The target was a DUF3617 family protein from Sphingomonadaceae.

Target sequence: MTPRSILLIATLTALAAPAFAGDSFMPGAWAHETVTVSAEVPGFPQWMIKLFSGNTKRKSCYTPADVASRPEALLTQDDAATCKLRRFSMVGGTLIYDTFCTNKRFPDGLLVASKGHYTATNYSLATLTTGTRNGEPVKIVTTGSGQRTGPCK

Starting minibinder: SAEFDREAEALIRAFKRNQEDAVKAREVYLRMDRFFDAFEASGGNPDSDSPIILALFLIYINKIIFGGRSAQ

All structures and outcomes here reflect how a structure prediction model saw the interface, and none was measured in a lab.

The first design changed Phe36 to Ser in the binder's second helix and came out behind the starting sequence in the prediction. The phenyl ring had rested against the target's Arg105, and with serine the binder could not be placed reliably. A small hydroxyl probably could not replace the broad face that a ring offers an arginine.

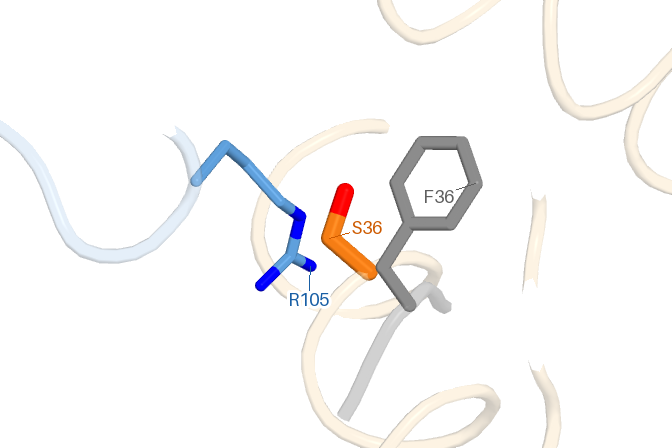
Phe36 to Ser beside the target's Arg105, with the old side chain in gray, the new one in orange and the target in blue. Here and below, any dashes link polar atoms that lie close in one sampled model; the discussion ignores those that don't recur across predictions.

Ile64 to Met and Ile65 to Lys, made together in the third helix, were predicted to strengthen binding. Met64 kept isoleucine's contacts with the target's Asn103 and Phe106, gave up Ala81, and reached Cys101, Thr102 and Leu110, as a longer, more flexible side chain might. Lys65 stayed against the target's Thr129, added a hydrogen bond to it, and traded Ile140 for Val112. Neither edit could be credited separately, and both were carried forward in the parent sequence, the best design so far.

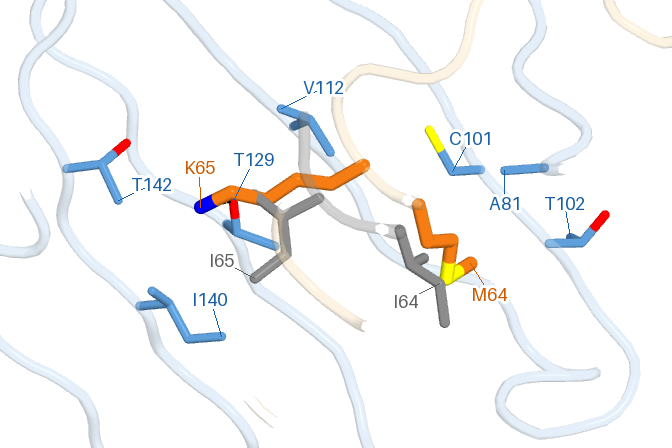
Ile64 to Met and Ile65 to Lys, with target residues including Cys101, Thr102, Val112 and Thr129.

With Met64 to His, the modelled interface deteriorated. Histidine still touched the target's Asn103 but lost Cys101, Thr102, Phe106 and Leu110. A rigid, polar ring seemed a poor match for this partly hydrophobic patch, and Met64 stayed.

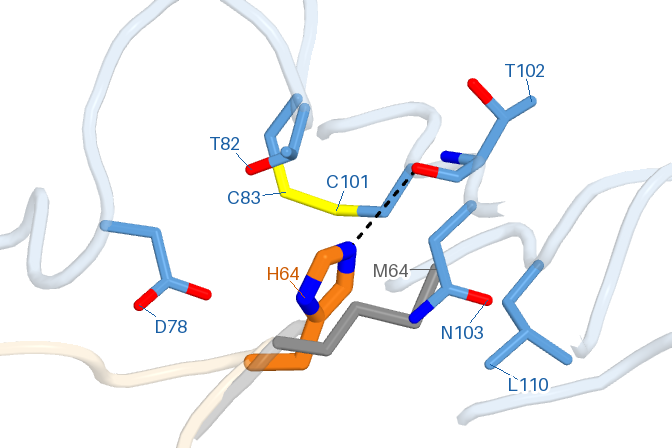
Met64 to His near the target's Cys101, Thr102, Asn103 and Leu110.

The next design combined Asp37 to Leu with Glu40 to Leu in the second helix and fell far behind the parent sequence in the prediction. Asp37 had formed salt bridges with the target's Lys104 and Arg105, and Glu40 with its Arg105 and Arg133. The variant had no dependable binding position, plausibly because leucine offered this basic patch neither an opposite charge nor a side-chain hydrogen bond.

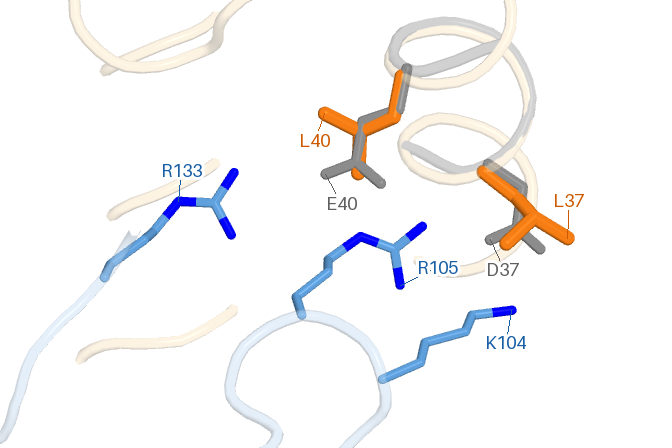
Asp37 to Leu and Glu40 to Leu, overlaid on the parent's pose beside the target's Lys104, Arg105 and Arg133.

Glu40 to Ser alone was predicted to weaken binding. Where glutamate had paired with the target's Arg105 and Arg133, serine made no lasting contact, presumably lacking both the reach and the charge. The parent sequence kept Glu40.

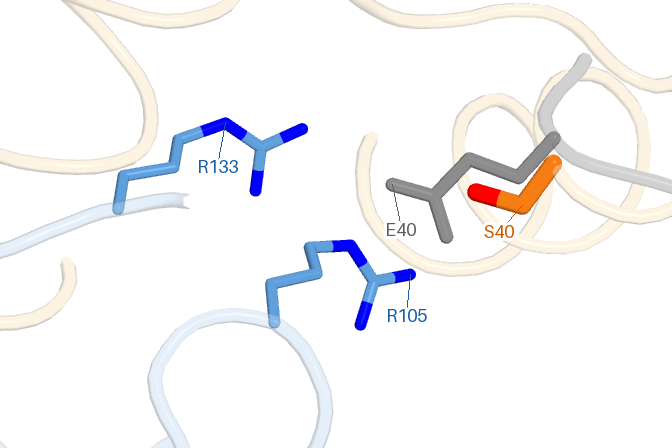
Glu40 to Ser with the target's Arg105 and Arg133.

When Asp37 to Leu was paired with Ala55 to Glu, the modelled interface deteriorated sharply. Besides removing an acidic partner of the target's Lys104 and Arg105, this design put a charge on the third helix where a methyl group had sat against the target's Phe52. Either could have been costly, and no trustworthy complex emerged to help divide the blame.

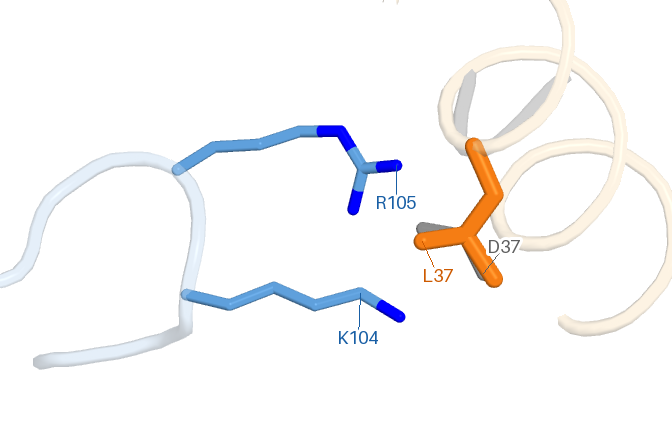
Asp37 to Leu, overlaid on the parent's pose next to the target's Lys104 and Arg105.

Ser70 to Asn, in the binder's C-terminal tail, left predicted binding about the same. Serine had no consistent partner, whereas asparagine hydrogen-bonded to the target's Thr82. Such a bond from a loop may gain little over bonding to water, and the edit was not kept.

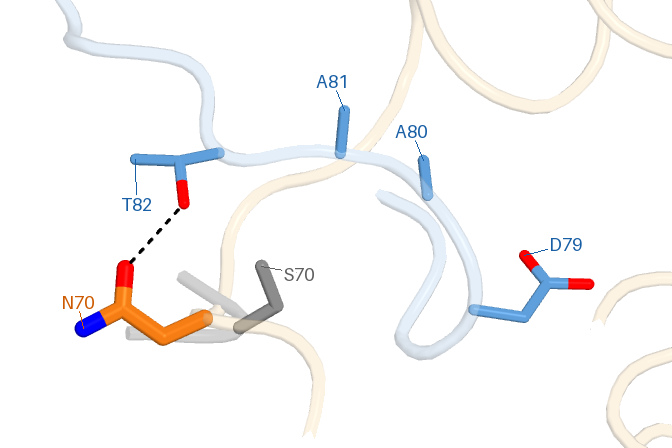
Ser70 to Asn alongside the target's Asp79, Ala80, Ala81 and Thr82.

Arg26 to Pro, in the second helix, was predicted to weaken binding greatly. In the parent sequence, arginine hydrogen-bonded to the backbone of the target's Asp78, on an acidic loop. With proline, the binder's placement became uncertain. Proline cannot donate that bond and also tends to disrupt helices, so the damage may have involved the binder's own fold as well.

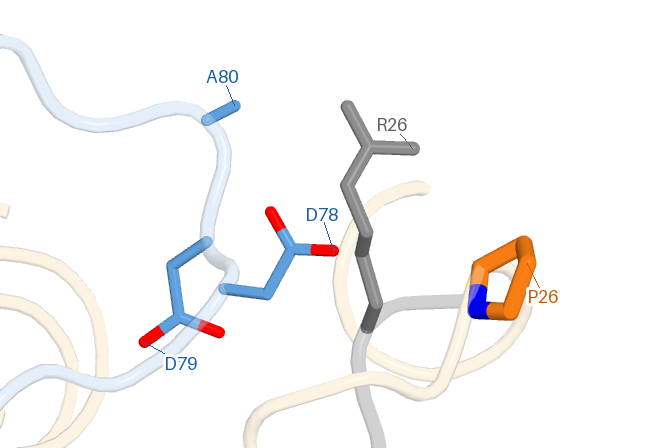
Arg26 to Pro, overlaid on the parent's pose near the target's Asp78, Asp79 and Ala80.

Leu58 to Val, in the third helix, came out roughly level in the prediction. Leucine had touched the target's Phe44, Ile49, Ser53 and Ile140, while the shorter valine reached only Ser53. The contacts did not explain why losing that hydrophobic packing cost so little. Leu58 remained in the parent sequence.

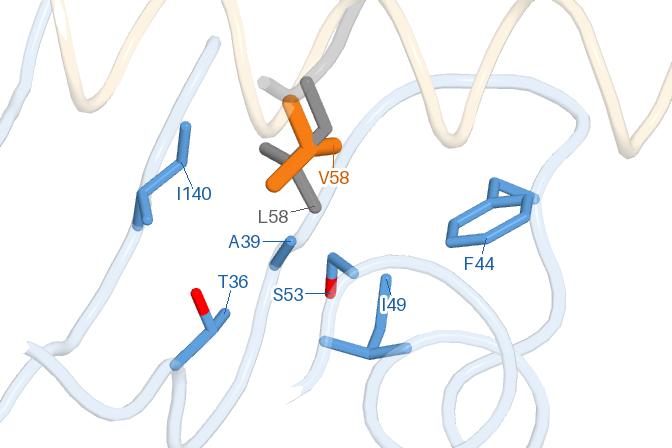
Leu58 to Val among target residues including Phe44, Ile49, Ser53 and Ile140.

A design with Lys16 to Met in the first helix and Leu30 to Glu in the second came out behind in the prediction. Lys16 had hydrogen-bonded to the backbone of the target's Asn55, and Leu30 had only grazed its Ala80. Neither replacement held a contact with the target. The lost bond could have been responsible, as could a new negative charge near the target's acidic loop, but the edits were not tested apart.

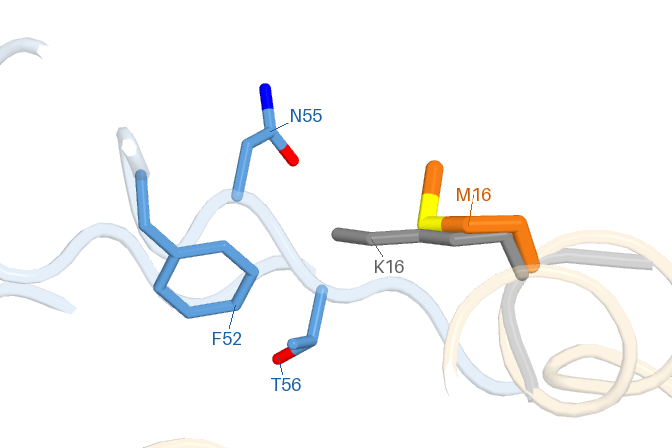
Lys16 to Met with the target's Phe52, Asn55 and Thr56.

The modelled interface deteriorated severely with Asp33 to Ser and Asp37 to Glu. These aspartates, a turn apart on the second helix, had each formed salt bridges with the target's Lys104 and Arg105, and the variant found no convincing way to dock. Keeping a negative charge at position 37 was therefore not enough in this design. The missing charge at 33, the longer side chain at 37, or both may have spoiled the arrangement.

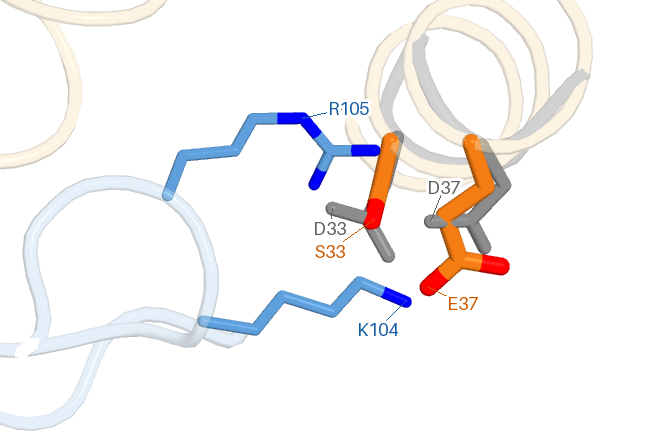
Asp33 to Ser and Asp37 to Glu, overlaid on the parent's pose beside the target's Lys104 and Arg105.

Arg26 to Ile together with Asp33 to Thr was predicted to weaken binding by a wide margin. The edits removed the side chains that had bonded to the target's Asp78 backbone and to its Lys104 and Arg105, and the binding position was again unresolved. Both replacements are also beta-branched, which suits helices less well, so lost polar contacts and a less stable second helix were both possible causes.

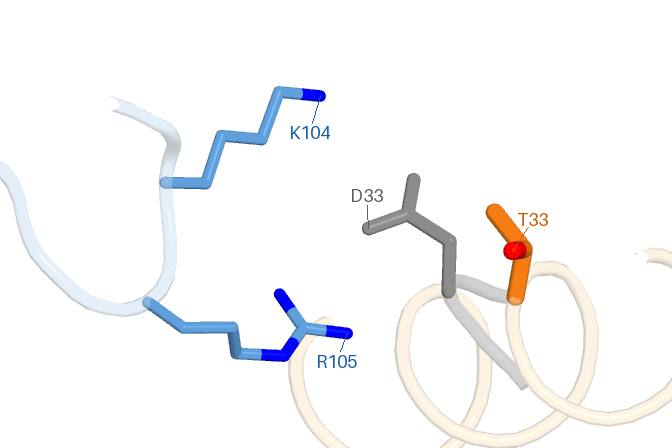
Asp33 to Thr facing the target's Lys104 and Arg105.

Asp37 to Tyr, with no accompanying edit, came out far behind in the prediction. Without the carboxylate that had paired with the target's Lys104 and Arg105, no reliable complex formed. Tyrosine can stack against basic side chains, but here it apparently could not stand in for a compact acid. This suggested that losing Asp37 had also contributed in the paired designs, and the parent sequence again stood unchanged.

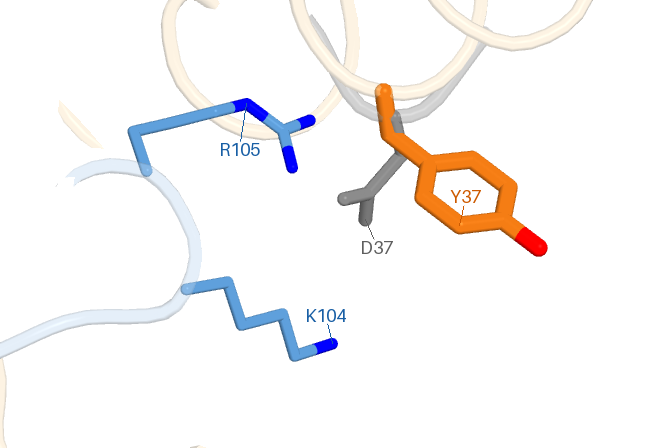
Asp37 to Tyr with the target's Lys104 and Arg105.

Lys63 to Tyr, in the third helix, was predicted to strengthen binding greatly. Lysine had lain against the target's Gln77, hydrogen-bonded to it and formed a salt bridge with Asp79. Tyrosine merely brushed Gln77, and the binder's Glu40 also lost its packing against the target's Arg105, so the contacts did not account for the gain. The ring may have helped the binder's own packing, though that was only a guess. Tyr63 became part of the parent sequence.

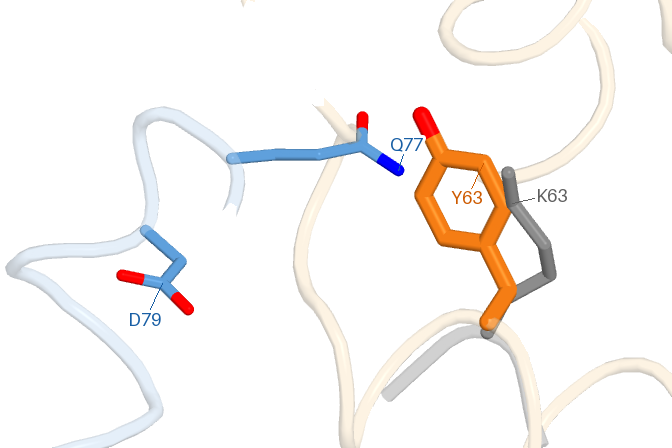
Lys63 to Tyr near the target's Gln77 and Asp79.

Leu54 to Ile, earlier in the same helix, made little difference to predicted binding. The side chain stayed against the target's Phe44 and exchanged Val41 for Met48, while the binder's Pro46 gained contact with the target's Arg133. This greasy patch appeared to accept either isomer, and Leu54 was retained.

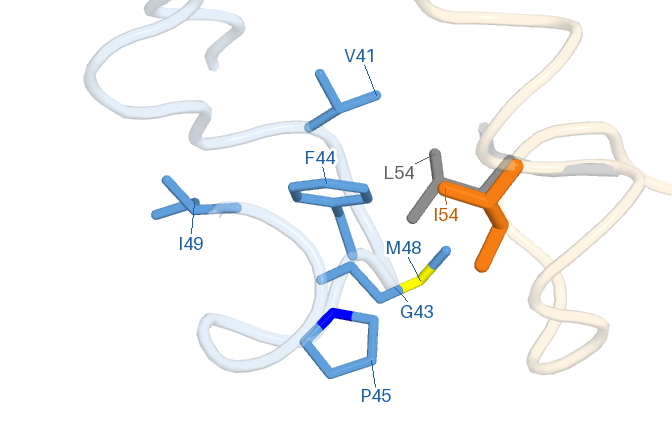
Leu54 to Ile among target residues including Val41, Phe44, Met48 and Ile49.

With Lys65 to Ile, which restored the starting residue, the modelled interface improved. Isoleucine lost lysine's hydrogen bond to the target's Thr129 but still nestled against Val112 and Thr129, and its backbone bonded to the target's Thr76. Nearby, the binder's Asn62 switched its hydrogen bonding from the target's Thr36 to Thr34 and Thr56, and the binder's Phe66 settled against Thr34.

A hydrophobic side chain probably suited this uncharged strand surface better than a charge that had to shed water, and the edit was kept. It also hinted that Met64 had supplied the gain when positions 64 and 65 changed together, although the arrival of Tyr63 made that comparison indirect.

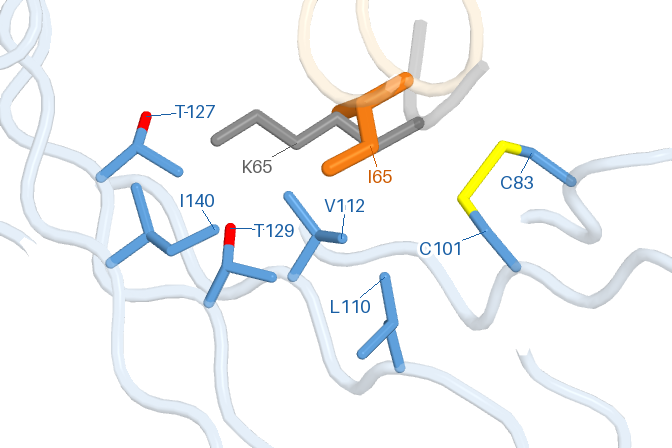
Lys65 to Ile with target residues including Val112, Thr127, Thr129 and Ile140.

That design was the best of the series and came out far ahead of the start in the prediction, with a confidently modelled interface. Its only net edits were Lys63 to Tyr and Ile64 to Met.

Final minibinder: SAEFDREAEALIRAFKRNQEDAVKAREVYLRMDRFFDAFEASGGNPDSDSPIILALFLIYINYMIFGGRSAQ

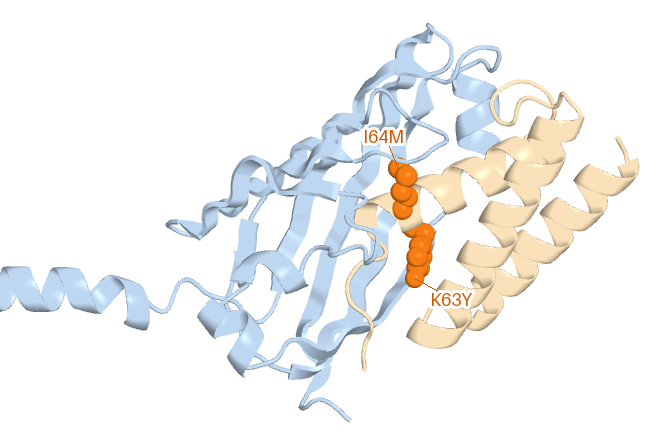
The whole final complex, with the target in pale blue, the binder in pale orange, and the binder's Tyr63 and Met64 as orange spheres.

Against this target, the predictions favored an acidic face on the binder's second helix, with Asp33, Asp37 and Glu40 meeting the basic patch of the target's Lys104, Arg105 and Arg133, and an aromatic Phe36 resting on Arg105. They also favored keeping the binder's Arg26 by the target's Asp78 and Asp79 and, less certainly, its Lys16 by the target's Asn55 backbone.

On the third helix, they favored a flexible, nonpolar Met64 against the target's Asn103 and Phe106, a hydrophobic Ile65 against its Val112 and Thr129, and tyrosine over lysine at position 63 despite little direct contact. Binder positions 54 and 58 tolerated the similar aliphatic residues tried, and an extra hydrogen bond at 70 brought no clear benefit. The changes to avoid, as modelled, were stripping acids from the second helix, shrinking Phe36 to serine, and placing proline at 26 or histidine at 64.